# A nanobody against the cyanophage Pam3 baseplate plug gp18 domain-containing protein

The target, a protein from Bacillales or possibly one domain of it, has this sequence: MGRVIEIKKNMIPYRFEIVLCSELFSFLVDYNAVSDSFSVDLYKDQELIVSGEQLVYGSPLFADFSDTRLPSVDLIPCDEANNETVVTWSNLSESVFLFVVEKDGAL

The starting nanobody is: EVQLVESGGGVVQPGGSLRLSCVASRIIVSNNFMAWYRQTPGNQRDWLATILRSGTGRYADSVKGRFTVSRDNAKNTVYLQMNSLRPEDTALYYCRDLLYNYWGQGTLVTVSS

In silico complex, binder last:
Amino acid sequence: MGRVIEIKKNMIPYRFEIVLCSELFSFLVDYNAVSDSFSVDLYKDQELIVSGEQLVYGSPLFADFSDTRLPSVDLIPCDEANNETVVTWSNLSESVFLFVVEKDGAL
Amino acid sequence: EVQLVESGGGVVQPGGSLRLSCVASRIIVSNNFMAWYRQTPGNQRDWLATILRSGTGRYADSVKGRFTVSRDNAKNTVYLQMNSLRPEDTALYYCRDLLYNYWGQGTLVTVSS
Repeated sequence: MGRVIEIKKNMIPYRFEIVLCSELFSFLVDYNAVSDSFSVDLYKDQELIVSGEQLVYGSPLFADFSDTRLPSVDLIPCDEANNETVVTWSNLSESVFLFVVEKDGAL
Repeated sequence: EVQLVESGGGVVQPGGSLRLSCVASRIIVSNNFMAWYRQTPGNQRDWLATILRSGTGRYADSVKGRFTVSRDNAKNTVYLQMNSLRPEDTALYYCRDLLYNYWGQGTLVTVSS
């Protein structure tokens, strides 16, 4: 199993930096209590690349964007046991985590 | 060792349909996060669909409504039903066990008139 990105939900809204594919990115994490959903804004070199990307269980973040500045990994909200179906306040950072998954594999 | 073998690719006209299969060995597809990706020359592999343990599919916007992921647990096989195919769907299609980073060798789909 690969690396996970820890989201500190009690600090939301907040920004953190992380190295992905040897490149530095900045995430701004937010939560919408009405819809019980999380979103991220993605920055690189202080430039906003993607705004309001929702964490959707089993779907890689940014999958529908073709920007070459995006990190070359899949960031997937899921639980290791594959027992959940949605991302919620109650399960994020408890059973559901944001997994970092390599795109190219070992071909 | 884990093996994933894709099949069902071929040449099809625009608007046509194909069903891809991914037969797994040494893993149980119903216990793992199985997904479909595709790749065009010179590009990274793009995620298309994930099948959840419940059988629910998640889809990239580019294929939503046209592609359907499913599974046959008795045959340890994951399927990708592709309808309303377009020339831009021409690619090498891979199945994958997401969380353990296992890939198949791919099956080629060519959509051309």

The site combines target strand residues, including Asp74, Ile76, Cys78 and Phe99, with loops spanning Val56 to Asp64, Asn82 to Thr85 and Glu102 to Gly105. The nanobody's CDR1 and CDR2 lie against target Tyr57 and Asn82, CDR3 covers the strands, and framework residues such as Tyr37 and Trp47 extend the interface. Numbering is sequential along each chain, with no antibody scheme. Every structure and binding outcome here comes from prediction, and none has been measured.

1. The first candidate pairs T50D with R58K in CDR2, and predicted affinity decreases sharply. In the parent sequence, Thr50 hydrogen bonds to the backbone of target Gly58, and Arg58 to the backbone of target Tyr57 and Thr85. The candidate has no reliable bound position. Aspartate may be costly to bury, and lysine lacks arginine's forked set of donors, but either swap could be responsible.

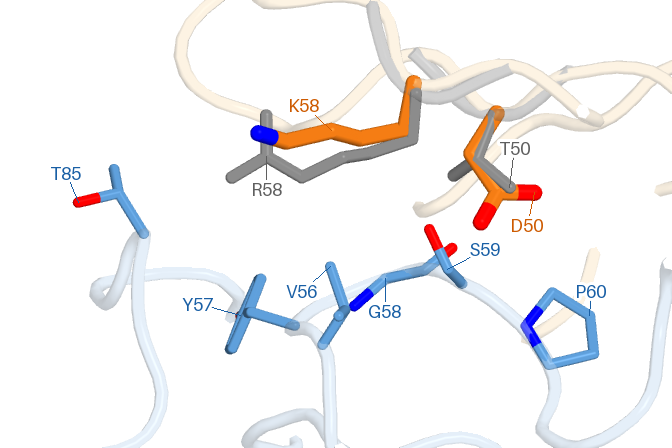
R58K and T50D overlaid on the parent's pose near target Tyr57, Gly58 and Thr85, with old side chains gray, new ones orange and target residues blue. Only one of the repeated predictions is pictured each time, with dashes for its possible hydrogen bonds; the text follows the consensus of the predictions, so the two can differ.

2. T56E, in CDR2, is predicted to improve binding. Thr56 has no consistent contact with the target, and the glutamate only grazes target Thr85. The binder's Leu52 now rests on Thr85 too, while its Leu99 leaves target Met1. These small shifts do not clearly explain the gain. Glu56 enters the parent sequence.

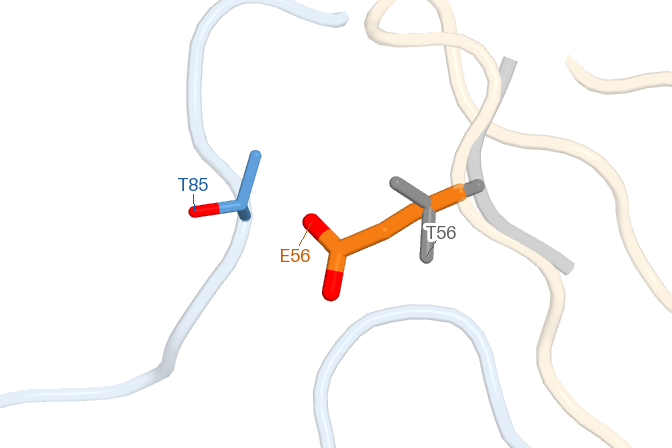
T56E beside target Thr85.

3. With R58Y, predicted binding is greatly reduced. The parent's Arg58 lies against target Gly58 while bonding to the backbone of Tyr57 and Thr85, and with tyrosine the nanobody cannot be placed with confidence. A rigid ring with one hydroxyl probably cannot bridge two loops as arginine does.

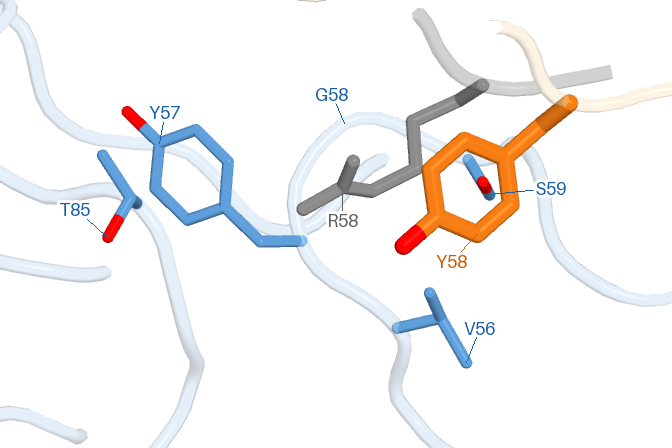
R58Y with target Val56 to Ser59 and Thr85.

4. For L98M, in CDR3, predicted affinity increases. Leucine sits on target Ile76, whereas methionine reaches both Ile76 and Pro60. The longer, unbranched side chain seems better able to span this hydrophobic patch. The binder's Arg96 also regains the salt bridge to target Asp74 seen at the start. Met98 is kept.

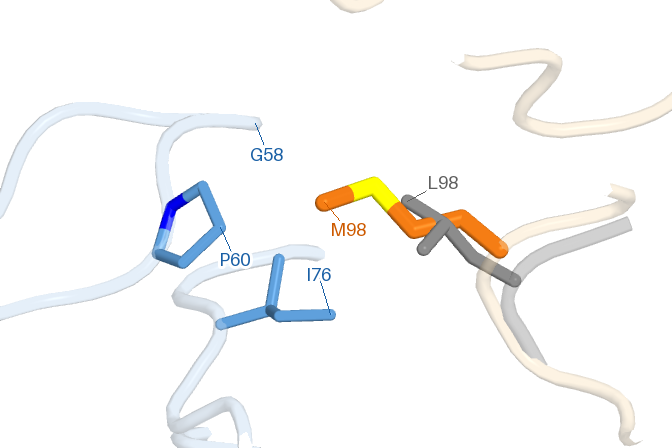
L98M among target Gly58, Pro60 and Ile76.

5. R53P, in CDR2, leaves predicted binding essentially unchanged. Arg53 hydrogen bonds to target Ala81, Asn82 and Asn83, and proline keeps only the packing against Asn82. Elsewhere, the binder's Asn31 gains a backbone hydrogen bond to Asn82 and its Asn101 engages target Val101 and Glu102, while a few packing contacts lapse. Either these changes balance or the arginine's bonds contribute little. The parent sequence stays as it is.

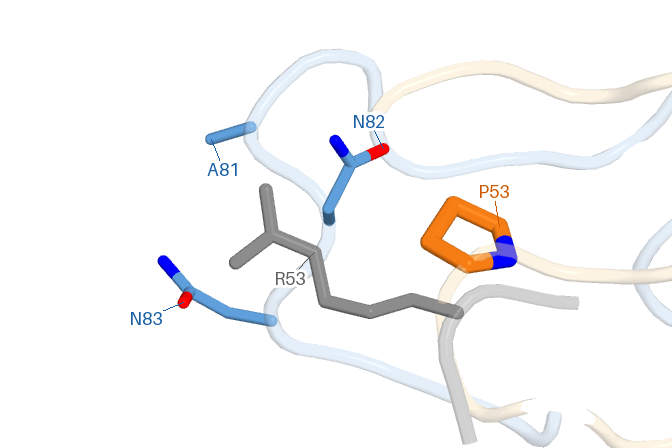
R53P beside target Ala81, Asn82 and Asn83.

6. Combining T50Y with R53S is predicted to impair binding severely. Thr50 normally bonds to the backbone of target Gly58 and Arg53 to the loop around target Asn82, but this candidate finds no convincing pose. Since position 53 tolerates proline, the likelier culprit is a bulky tyrosine so close to the target backbone, though neither swap is tested alone.

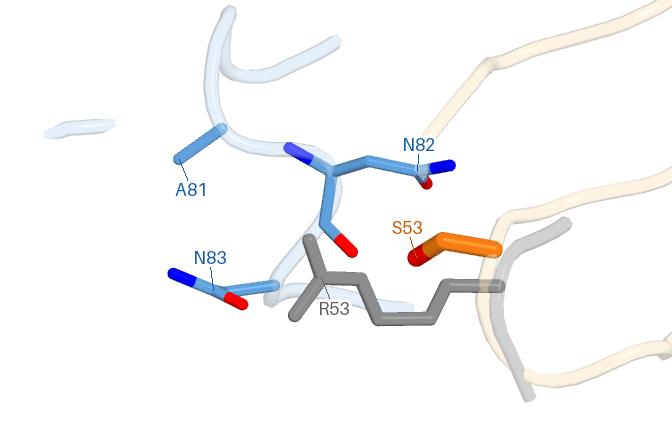
R53S overlaid on the parent's pose near target Ala81, Asn82 and Asn83.

7. With S54R in CDR2 and Y100W in CDR3, predicted affinity decreases. Ser54 only brushes target Thr85, whereas arginine bonds to the backbone of target Asn83. Tryptophan rests on target Met1, just as Tyr100 does, and the binder's Arg58 stops packing against target Gly58. The new hydrogen bond brings no net benefit, and the contacts do not show which swap is at fault.

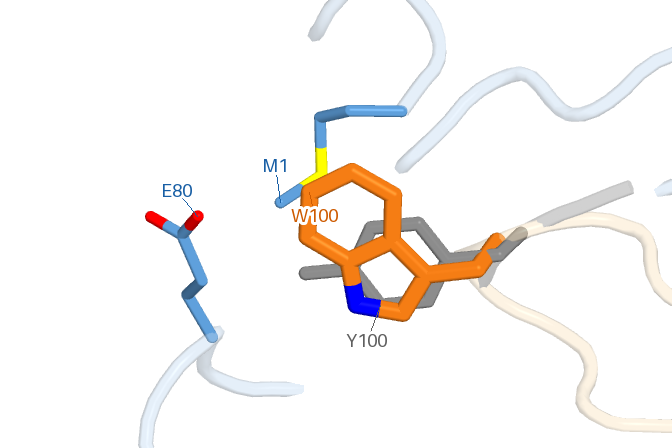
Y100W with target Met1 and Glu80.

8. L52I together with R58F greatly reduces predicted binding. In the parent sequence, Leu52 lies on target Tyr57 and Thr85, and Arg58 bonds to the backbone of the same two residues. No dependable pose emerges for the candidate. Isoleucine is a conservative replacement, so suspicion falls on phenylalanine, whose side chain cannot donate those hydrogen bonds.

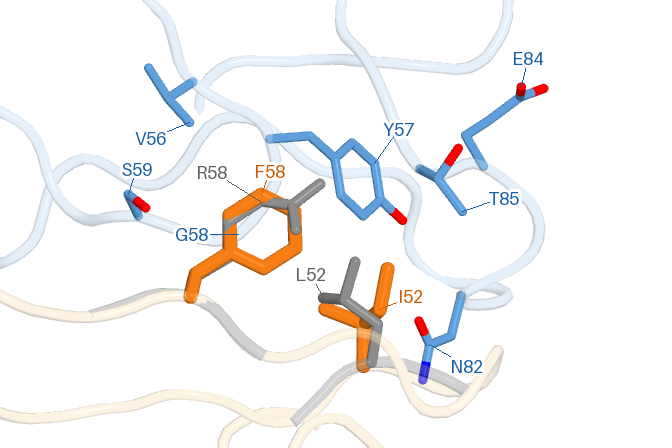
R58F and L52I overlaid on the parent's pose near target Tyr57, Gly58 and Thr85.

9. When L52I is paired with R53P, predicted binding is improved. Ile52 retains leucine's contacts with target Tyr57 and Thr85, and Pro53 gives up arginine's hydrogen bonds but stays against target Asn82. The binder's Asn31 bonds to Asn82, its Phe33 trades Asn82 for target Gly58, and its Glu56 settles onto Thr85, although its Leu99 loses target Phe99. R53P alone is neutral in the same parent, so isoleucine appears to help, by itself or with proline. A β-branched residue next to a proline may steady CDR2. Both swaps are carried forward.

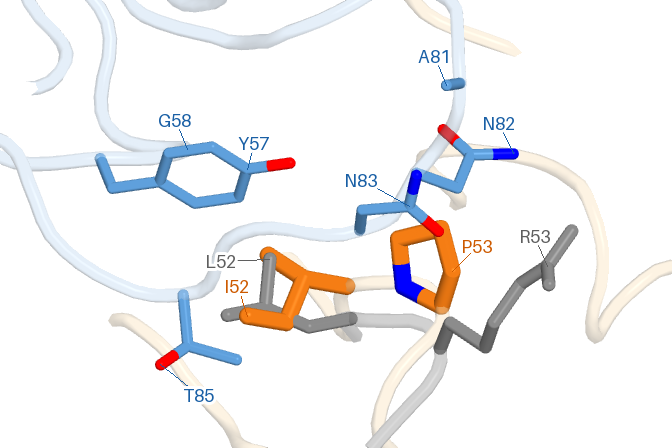
L52I and R53P with target Tyr57, Asn82, Asn83 and Thr85.

10. R58Y, now made in this parent sequence, is predicted to impair binding heavily. Arginine's bonds to the backbone of target Tyr57 and Thr85 again give way to an uncertain pose. The altered CDR2 apparently depends on them just as much.

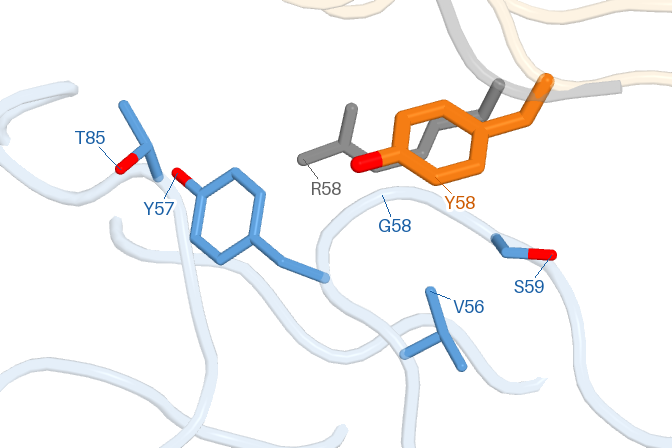
R58Y near target Tyr57, Gly58 and Thr85.

11. After F33Q, in CDR1, predicted affinity decreases steeply. Phe33 covers target Tyr57, Gly58 and Cys78, while glutamine exchanges that packing for hydrogen bonds to Tyr57 and Asn82. The binder's Asn101 also slips off target Val101. The likely lesson is that this spot needs nonpolar contact, and an amide's bonds do not repay the cost of stripping away its water.

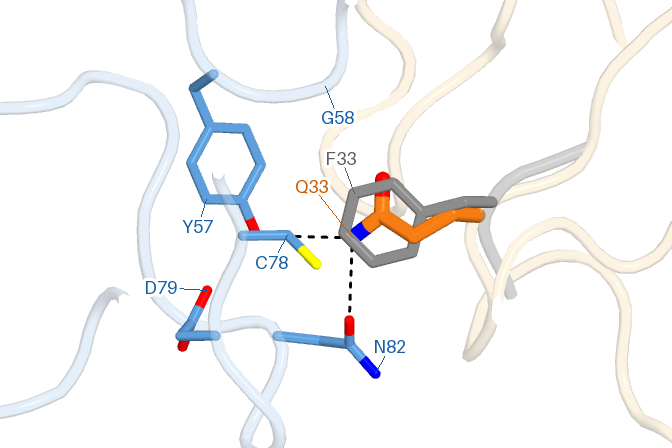
F33Q among target Tyr57, Gly58, Cys78 and Asn82.

12. The CDR2 swaps I52W and S54M leave predicted binding much reduced. Tryptophan keeps isoleucine's contacts with target Tyr57 and Thr85 and adds a hydrogen bond to the backbone of target Glu84. Methionine lies on target Asn83, where serine only grazes Thr85. However, the binder's Phe33 loses target Gly58 and its Glu56 loses Thr85. The larger side chains may displace their neighbors, though their separate effects are unknown.

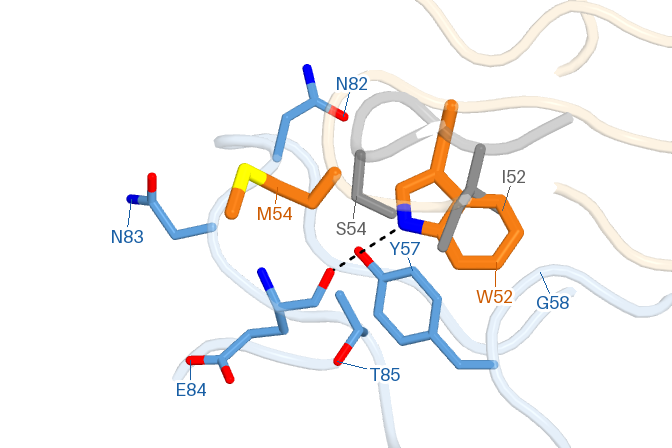
I52W and S54M with target Tyr57 and Asn82 to Thr85.

13. N32H with F33L, both in CDR1, is predicted to improve binding. Neither asparagine nor histidine at 32 makes a lasting target contact. Leu33 keeps only target Cys78 of phenylalanine's three partners, but the binder's Thr50 now packs against target Gly58 and its Leu99 recovers target Phe99, while Glu56 eases off Thr85. A smaller side chain that remains hydrophobic may let the surfaces nest better, although His32 could contribute through the loop's shape. Both join the parent sequence.

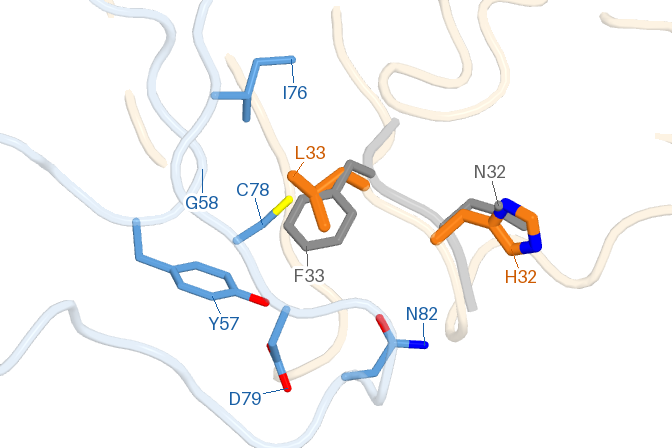
F33L and N32H near target Tyr57, Gly58, Cys78 and Asn82.

14. With I52S in CDR2 and N101I in CDR3, predicted affinity decreases substantially. Serine loses isoleucine's hold on target Tyr57 and Thr85. Asn101 rests on target Val101 and bonds to the backbone of Glu102, whereas isoleucine merely skims Glu102 and Asp104. The salt bridge from binder Arg96 to target Asp74 also disappears. Both ends of the interface suffer, so neither swap can take the blame alone.

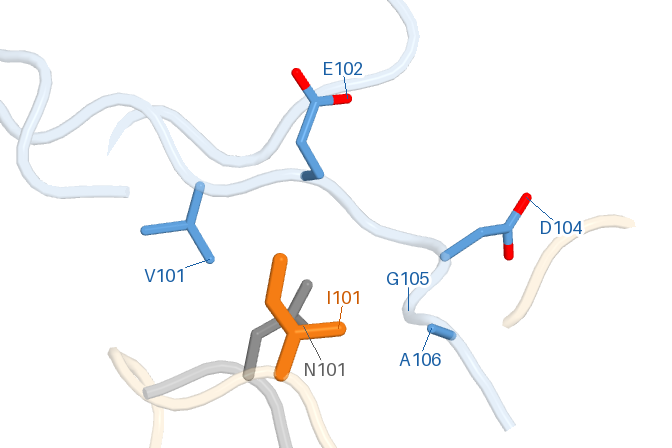
N101I beside target Val101, Glu102 and Asp104.

15. R58Y, made alongside His32 and Leu33, is predicted to impair binding markedly. Here tyrosine bonds to the backbone of target Thr85 but loses arginine's bond to Tyr57, and the binder's Tyr100 gains contact with target Met1. One arm of the bridge seems insufficient, and the lost positive charge may also matter against this acidic target.

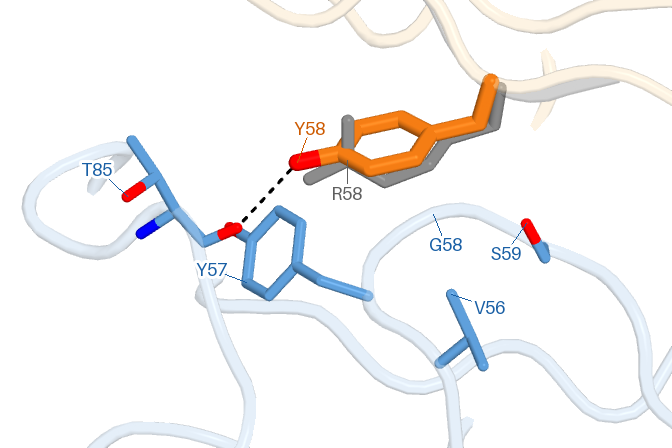
R58Y among target Val56, Tyr57, Ser59 and Thr85.

16. For R58F on its own, predicted binding is sharply reduced. Both of arginine's hydrogen bonds vanish, and the ring makes only glancing contact with target Val56, Tyr57, Ser59 and Thr85. This isolates the swap suspected in candidate 8 and suggests that aromatic bulk cannot replace polar contacts with the backbone here.

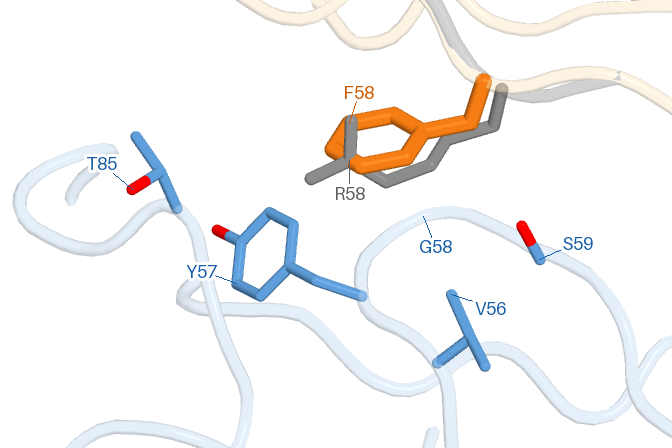
R58F with target Val56 to Ser59 and Thr85.

The best design is candidate 13, which carries N32H, F33L, L52I, R53P, T56E and L98M. Its interface is modelled with confidence, and its predicted binding is far better than that of the starting nanobody.

Its sequence is: EVQLVESGGGVVQPGGSLRLSCVASRIIVSNHLMAWYRQTPGNQRDWLATIIPSGEGRYADSVKGRFTVSRDNAKNTVYLQMNSLRPEDTALYYCRDMLYNYWGQGTLVTVSS

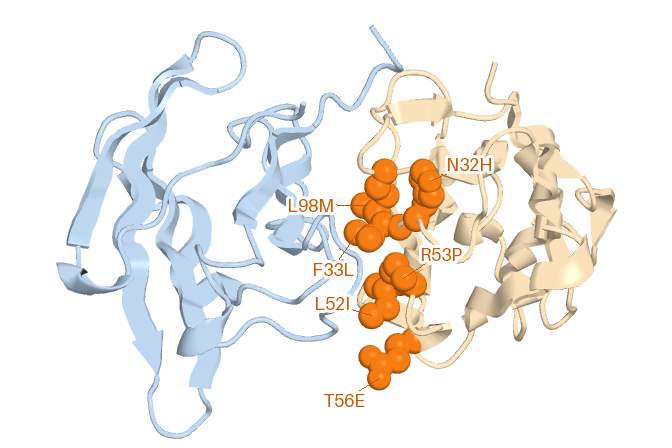
The whole final complex, with the target pale blue, the nanobody pale orange and side chains that differ from the start as orange spheres.

What the predictions favor most clearly is arginine at binder position 58, bridging the backbone of target Tyr57 and Thr85. Around it they favor moderately sized hydrophobic side chains: Leu33 on target Cys78, Ile52 on Tyr57 and Thr85, and Met98 across Pro60 and Ile76. Glutamate suits position 56, and proline is accommodated at 53. Small, polar Thr50 against target Gly58 and Asn101 against the Glu102 backbone appear worth keeping, though both are replaced only in paired swaps. Binder Tyr37 and Arg96 at target Asp74, Trp47 on Pro60 and Leu99 on Cys78 and Phe99 complete the core of the modelled interface, but are never varied.

The predictions argue against aromatic residues at 58 and glutamine at 33. Less firmly, they disfavor charge or bulk at 50, very large or very small side chains at 52, and long ones at 54. Added hydrogen bonds are a poor guide on this surface, since several candidates gain them and still lose predicted affinity.